The surface covered by this nanobody centred on the target's N-terminal loop, an extended stretch rich in proline and hydrophobic residues, and spread onto a neighbouring strand and helices. The target was a bacterial phage-related protein.

Target sequence: MFIELPRPLYWEGSSKKDFQAFPLAVQKHLGMCLFIVQSGRRPAASKPWHGLGSGVFELVDDHRGNTFRAVYLVRIGNGVHVLHAFQKKSKSGISTPRPDIALITRRLKQVQARYGPHKRQS

Starting nanobody: QLQLVESGGGLVQAGGSLRLSCTASGSVSSMGWFRQGPGKEREFVASITLDFGIIYYVDSVKGRFTISRDNAKNTLYLQMNSLKSEDTAVYYCAARGAKPDDEAQHWGKGTRVTVSS

In silico complex, binder last:
């Protein structure tokens, strides 16, 4: 049972456009997961994103042989920041492609610079 | 600061319908309805996010209540059908502002719904 309304969802860069390109079924599933995150809870589909510090997570949806991911940051500022949304088509590679890692890392740094420790946000 | 004004409460017979409204004075990121029945704690009823319009209902109202929004009027609605005596409560509109420096959940003063058997 939720006792608070969902916190704001902030989309970094093109992440909203990229998410909206997912199949509608994937958008519905991951959108509900993002709703749970906005409510201060952690959905079952969520996994920590290692190597970028605490607070970075990914949502995963395997849909018709493709893997869709949404990477988000919690507990900085007043909401949830979606850093990147992307599709991984190859089952032969288990690692995230380097361009996607670079983009997630860049956007994380941009969000951190915007807020920083509370005293540096503005 | 964000202000929320509810209306539409009243007395209705079991099986009847009511429509609640809530108008927000400024930009919101999410809105919803909570209720507090006699001798009970406030409980979540339904919510809607403005980003993708994601709607969530508590199980006890699914199929009977419909949350909706008129974005032009900045107004949230709750259509309540097939009302039961256990739906008797003060219904509160709640919202989160859209501005980054507004971290609070805002509440209306509530509107009373009484369902007679």
């Amino acid at each position: 049972m939720f006792i608070e309304l969902p916190r704001p969802l902030y989309w970094e860069g093109s992440s909203k456009k990229d998410f909206q390109a997912f199949p509608l079924a994937v958008q519905k599933h991951l959108g509900m997961c993002l709703f749970i995150v906005q409510s201060g809870r952690r959905p079952a589909a969520s996994k920590p994103w290692h190597g970028l510090g605490s607070g970075v997570f990914e949502l995963v949806d395997d849909h018709r042989g493709n893997t869709f991911r949404a990477v988000y940051l919690v507990r900085i500022g007043n909401g949830v920041h979606v850093l990147h949304a992307f599709q991984k088509k190859s089952k032969s590679g288990i690692s995230t492609p380097r361009p996607d890692i670079a983009l997630i890392t860049r956007r994380l740094k941009q969000v951190q610079a915007r807020y920083g420790p509370h005293k540096r946000q503005s | 600061q964000l202000q929320l004004v509810e209306s539409g409460g009243g007395l209705v017979q079991a099986g009847g319908s009511l429509r609640l409204s809530c108008t927000a004075s400024g930009s919101v990121s999410s809105m919803g309805w909570f209720r507090q029945g006699p001798g009970k704690e406030r409980e979540f009823v339904a919510s809607i996010t403005l980003d993708f319009g994601i709607i969530y209902y508590v199980d006890s109202v699914k199929g009977r209540f419909t949350i909706s929004r008129d974005n032009a009027k900045n107004t949230l609605y709750l259509q309540m059908n097939s009302l039961k005596s256990e739906d008797t409560a003060v219904y509160y509109c709640a919202a989160r502002g859209a501005k980054p420096d507004d971290e609070a959940q805002h509440w209306g003063k509530g509107t009373r719904v009484t369902v007679s058997s």

All structures and binding outcomes here came from a model's predictions, and none was measured. Residues are numbered sequentially along each chain, not by an antibody scheme, and belong to the binder unless assigned to the target. Each design was built on and compared with the working design, meaning the best one so far.

Carrying S30G+D102S, the binder formed a weaker predicted interaction than the starting design. S30 had rested against target P6 and hydrogen-bonded to its backbone, while D102 only grazed target N78. Glycine removes the hydroxyl and loosens the chain, a plausible cost, but the model could not place this variant reliably, and either change may have contributed.

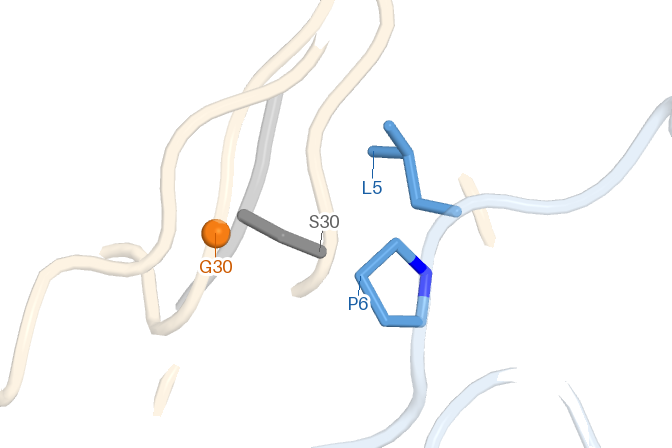
S30G beside target L5 and P6, with the old side chain in gray, the new in orange and target residues in blue. Each close-up shows one of several predicted models, with close polar atoms joined by dashes; some don't hold up in repeat predictions, and the text doesn't count them.

T49M+D51Y likely made the nanobody a looser binder, according to the prediction. T49 had lain against target P6, and D51 had formed a hydrogen bond to target W11 and a salt bridge to target K16. Both replacements are larger, and tyrosine lacks the negative charge. With no dependable pose, crowding and loss of the charge pair remained possible explanations.

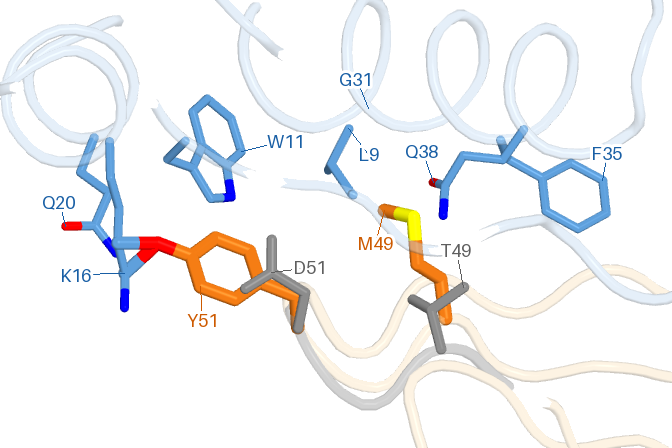
D51Y and T49M with target W11, K16 and F35 among the surrounding residues.

For M31V+A94W, the model returned severely impaired binding. Both positions faced target L5, which M31 brushed and A94 packed against. An alanine's space may be too small for an indole ring, although the uncertain structure could not confirm this. The starting sequence remained the working design.

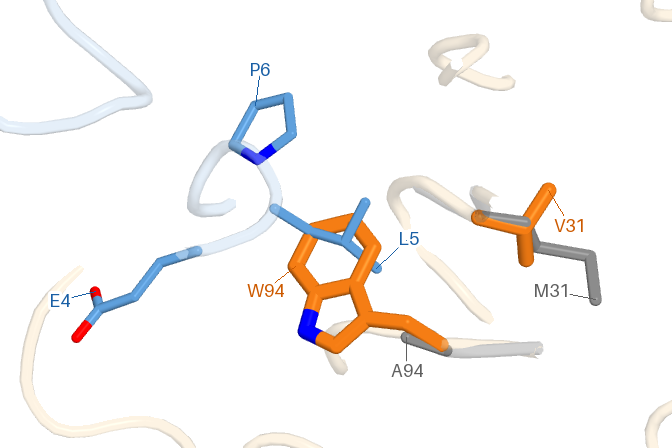
A94W and M31V laid onto the earlier design's pose, near target E4, L5 and P6.

Swapping in A98I+P100Y gave a stronger predicted binder. P100 had offered a backbone hydrogen bond to target N78, whereas Y100 packed against target Y10, H81, R114 and Y115 and hydrogen-bonded to R114. A98 had scarcely reached target Y10, but now the backbones of I98 and K99 both bonded to it. An aromatic ring with a polar tip suits such a patch of rings and arginine, though the credit belonged to the pair. Both changes entered the working design.

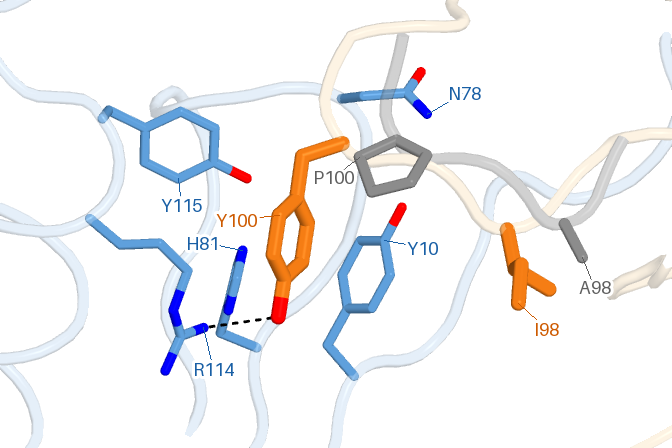
P100Y and A98I with target Y10, N78, H81, R114 and Y115.

F52D+G97R probably left the nanobody binding less tightly, as modelled, and was dropped. In the working design F52 sat among target L9, W11, F19, G31 and L34, a hydrophobic pocket ill suited to a carboxylate. D52 kept no lasting contact, and R97 merely skimmed target P8, as glycine had, and N78. The vacated pocket seemed the likelier cause.

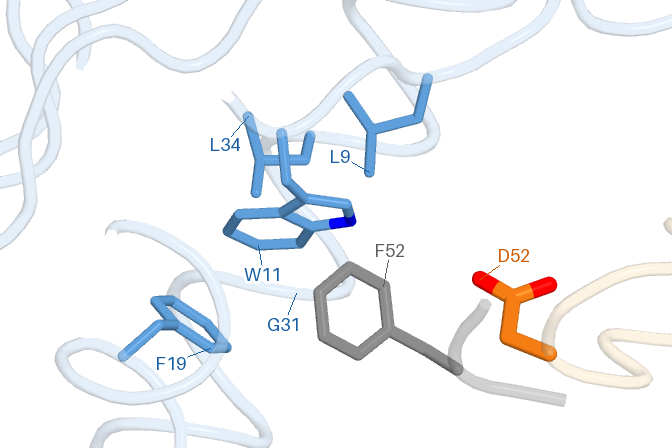
F52D with target L9, W11, F19, G31 and L34.

Under R96Q+Y100I, computed affinity fell sharply. R96 had formed a salt bridge with target E4, bonded to the backbone of target L5 and lain along target L5 and R7. Glutamine is shorter and neutral, while isoleucine lacks the ring and hydroxyl that Y100 presented to target R114 and its neighbours. Two contact regions may have suffered together, but no trustworthy pose emerged.

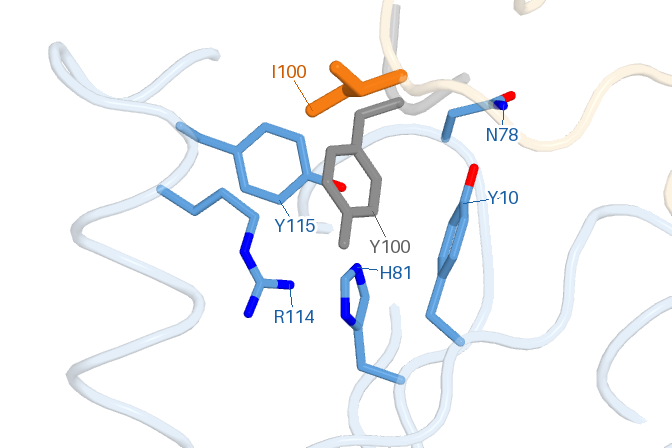
Y100I laid onto the earlier design's pose, near target Y10, H81, R114 and Y115.

With S30W+I54S, the modelled interaction was much weaker than that of the working design. S30 had bonded to the backbone of target P6, and I54 had covered target M32 and F35. The variant's placement was unresolved, but tryptophan plausibly crowded a close approach to the loop, while serine offered little to two greasy helix residues.

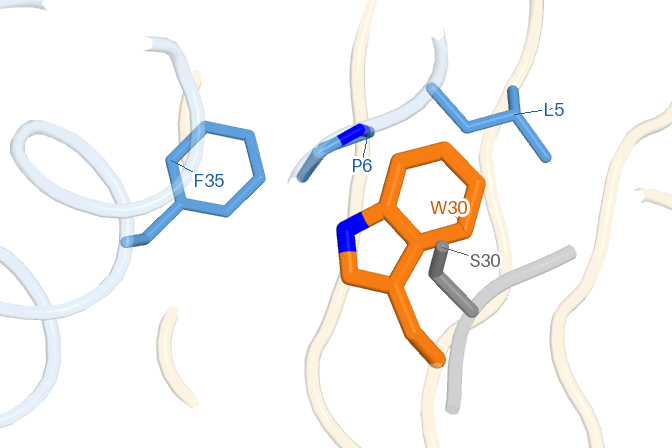
S30W with target L5, P6 and F35.

R96E+K99S was predicted to make a far looser binder. Glutamate put a negative charge where R96 had paired with target E4, so repulsion was a reasonable suspicion. K99 had bonded to target Y10 and N78 through its backbone, which serine could in principle also do. No reliable structure settled the matter, and the working design still carried only A98I+P100Y.

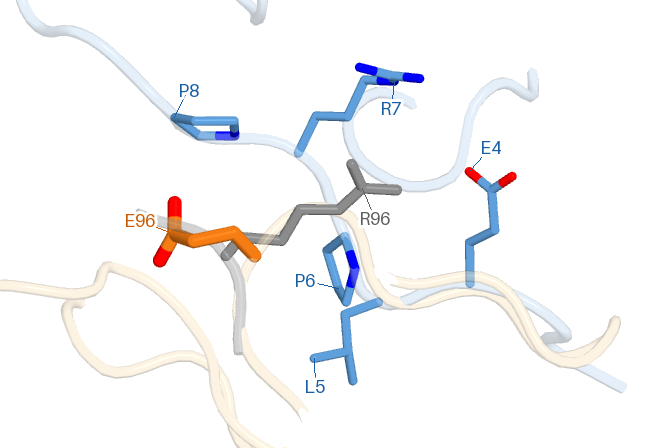
R96E laid onto the earlier design's pose, along target E4 through P8.

The model's verdict on Y56T was improved binding. Y56 had packed against target F2, while the smaller T56 only brushed target F35. The contacts did not explain the gain, but this single change showed that a side chain touching the target need not be helping. Y56T was carried forward.

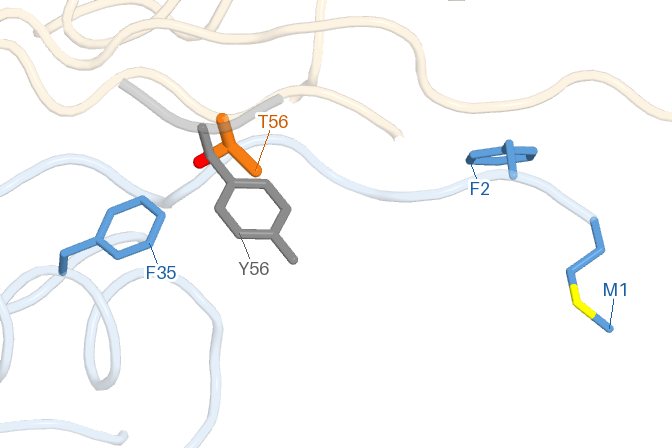
Y56T with target M1, F2 and F35.

Introducing E103P left an about equally good binder in the prediction. Proline kept the packing against target N78 but gave up a salt bridge to target K119, and backbone hydrogen bonds from I98 and D102 also disappeared. Salt bridges at a protein's surface often contribute little because water competes for both charges, which may have applied here. The working design kept E103.

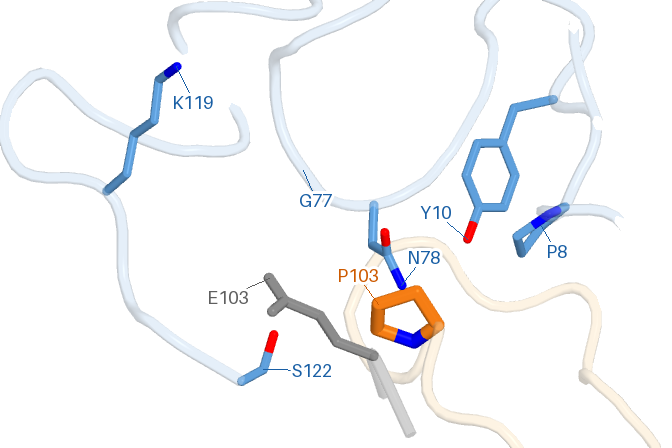
E103P with nearby target residues including G77, N78 and K119.

A94V+Y100W probably left modelled binding about as tight as before, and was not adopted. V94 preserved the contact with target L5. W100 still lay against target R114 and Y115, without tyrosine's hydrogen bond or its packing on target Y10 and H81. Modest growth at 94 and another aromatic at 100 seemed tolerable, although opposite effects could have cancelled.

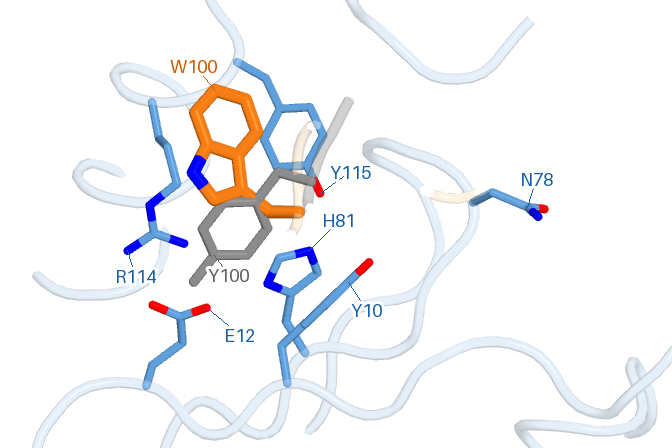
Y100W with target Y10, H81, R114 and Y115.

With S29T+A95Y, expected affinity moved downward. T29 retained serine's packing on target P8 and added a hydrogen bond to the backbone of target L9, while Y95, like alanine, hardly met target L5. Other contacts appeared too, although D102 lost its backbone bond to target N78. The contacts gave no clear reason for the decline, and the pair was set aside.

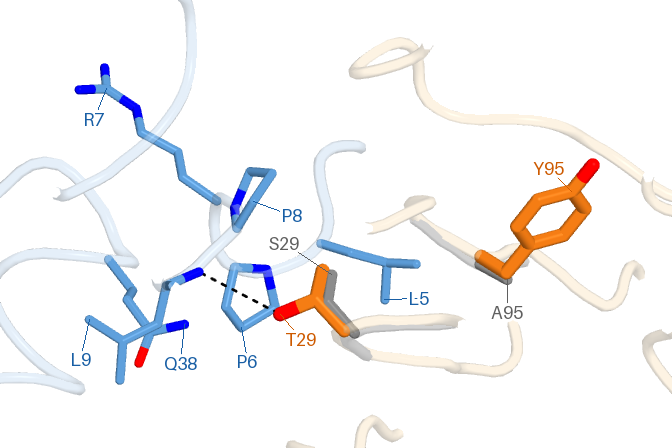
S29T and A95Y with target L5 through L9 and Q38.

Bearing A94W alone, the binder made a far weaker predicted interaction. Tryptophan reached target I3 and E4 as well as the L5 that alanine had touched, but F34 lost its own packing on target L5, and K99 its backbone bond to target Y10. The large ring probably disturbed an existing fit. That reading agreed with the earlier M31V+A94W result and the apparent tolerance of valine.

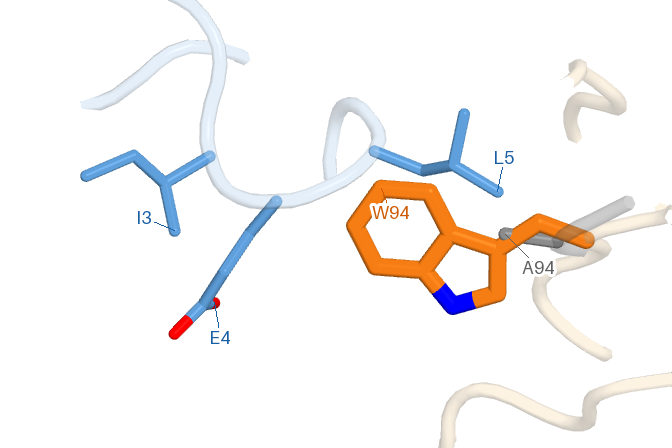
A94W with target I3, E4 and L5.

F52Y+D102Y likely produced a much looser binder, by the model's estimate. Y52 stayed against target L9 and W11 and met target K16, but no longer touched target F19, G31 or L34. Burying a hydroxyl without a partner is costly, which may have turned the ring away from the pocket. Position 102 also traded a backbone bond to target N78 for packing on target K119, so the loss could not be assigned to one change.

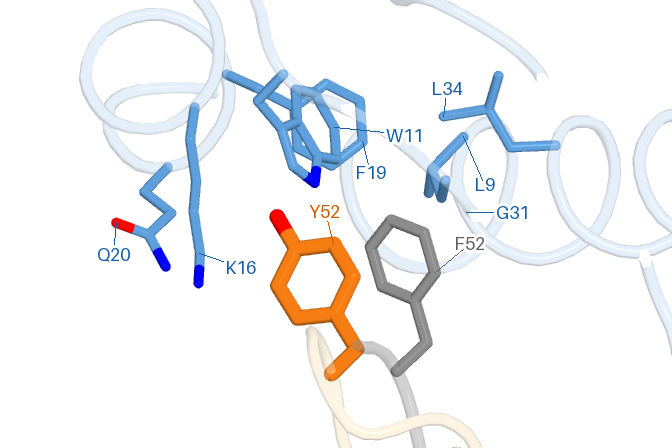
F52Y with target L9, W11, K16, F19, G31 and L34.

For Y100Q, the calculation indicated impaired binding. Glutamine still touched target Y10 and Y115 but lost target H81, along with both the packing and the hydrogen bond to target R114. Since tryptophan had kept its contact with that arginine in a design that held level, a broad aromatic face seemed more useful here than polarity alone.

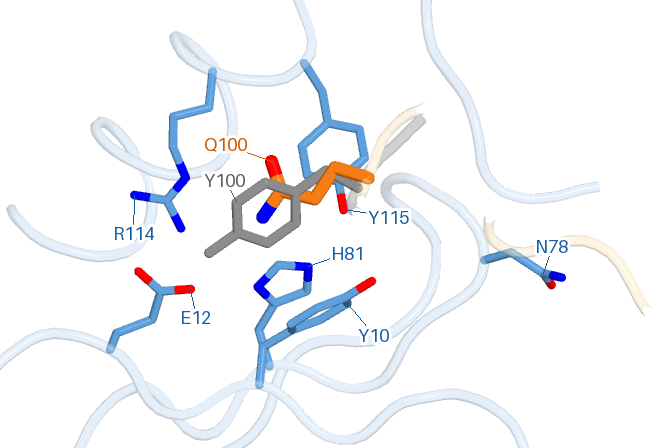
Y100Q with target Y10, H81, R114 and Y115.

Substituting D51L left a weaker predicted binder. Leucine lay against target W11 and K16 but could replace neither aspartate's hydrogen bond to the former nor its salt bridge with the latter, and contact with target L9 was lost. This isolated change suggested that the pocket's rim favored a polar, negatively charged partner.

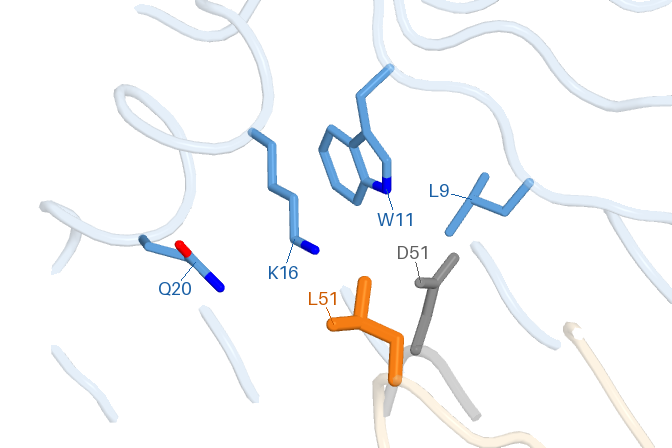
D51L with target L9, W11, K16 and Q20.

S30Y+I98Y probably left the nanobody binding far less tightly in the model, which found no convincing arrangement for it. S30 had bonded to the backbone of target P6, and the backbone of I98 to target Y10. Every replacement of S30 had now accompanied a decline, consistent with a need for a small polar residue, although each came with a second change.

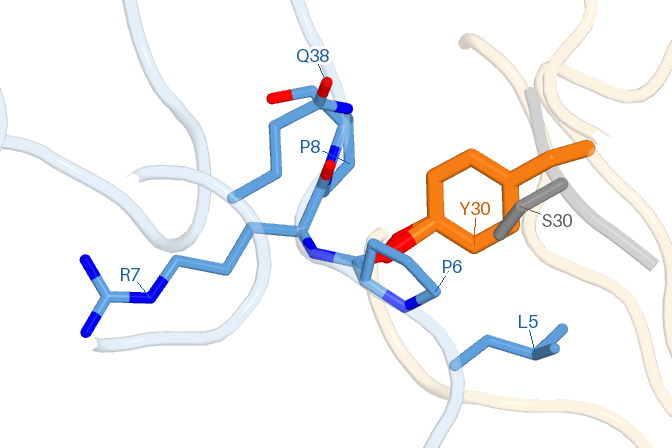
S30Y with target L5 through P8 and Q38.

Under F52N+I54M, predicted affinity dropped steeply. M54 preserved isoleucine's contacts with target M32 and F35, whereas N52 abandoned the hydrophobic pocket and only grazed target Q38. As with aspartate, a small polar group appeared a poor substitute for the phenyl ring. The working design stayed at Y56T+A98I+P100Y.

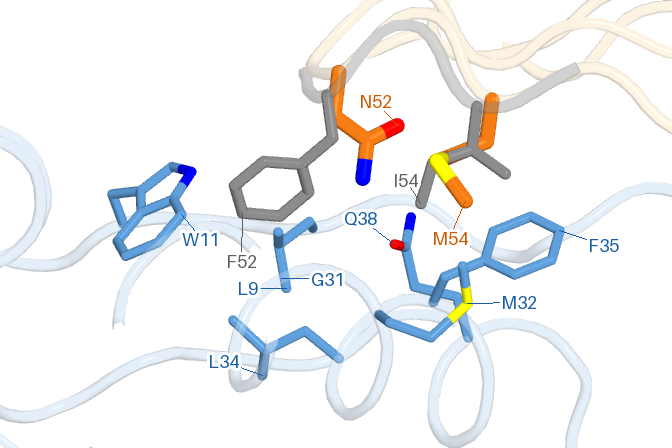
F52N and I54M with target L9, W11, M32, L34, F35 and Q38.

Carrying I55T+R96Y, the binder formed a stronger computed interaction than the working design. Position 55 made no persistent target contact before or after. Y96 stretched along target L5, P6, R7 and P8 and hydrogen-bonded to R7. The salt bridge to target E4 and the bond to the target L5 backbone were gone, but so was the positive charge beside target R7. Broader packing and relief of repulsion plausibly outweighed these losses and those of backbone bonds from I98, K99 and D102, though an indirect effect of T55 could not be excluded. Both changes were kept.

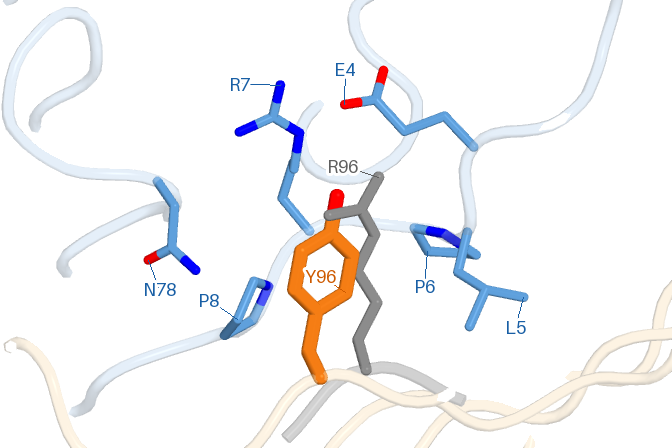
R96Y with target E4 through P8 and N78.

The best design overall carried I55T+Y56T+R96Y+A98I+P100Y. It had a confidently modelled interface and was predicted to bind far better than the start.

Final nanobody: QLQLVESGGGLVQAGGSLRLSCTASGSVSSMGWFRQGPGKEREFVASITLDFGITTYVDSVKGRFTISRDNAKNTLYLQMNSLKSEDTAVYYCAAYGIKYDDEAQHWGKGTRVTVSS

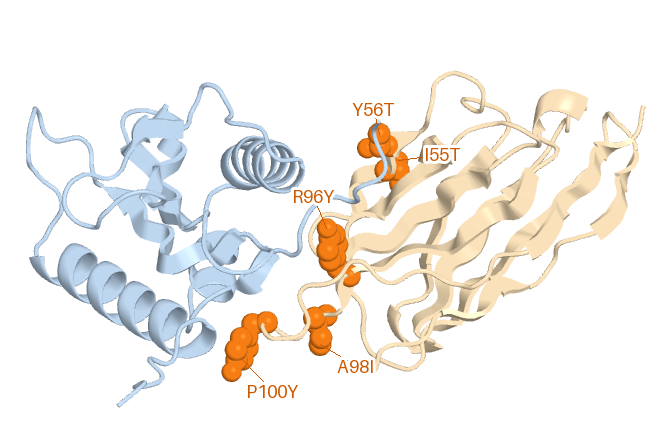
The whole final complex, with the target in pale blue, the binder in pale orange and side chains that differ from the start as orange spheres.

Taken together, the predictions favored aromatic residues at three sites: phenylalanine at 52 in the pocket formed by target L9, W11, F19, G31 and L34, tyrosine at 96 along target L5 through P8, and tyrosine, or perhaps tryptophan, at 100 against target R114 and Y115. Around these they favored aspartate at 51 facing target W11 and K16, a hydrophobic residue at 54 over target M32 and F35, threonine over tyrosine at 56, and small residues at 30 and 94 beside the target's N-terminal loop.

The predictions argued against polar groups at 52, even a single hydroxyl, against bulk at 30 or 94, and against removing the charge at 51 or the ring at 100. Glutamate or glutamine at 96 also accompanied large losses. The evidence was most direct at 51, 56, 94 and 100, where single changes were tested, while the preferences at 30, 52, 54 and 96 were inferred from pairs.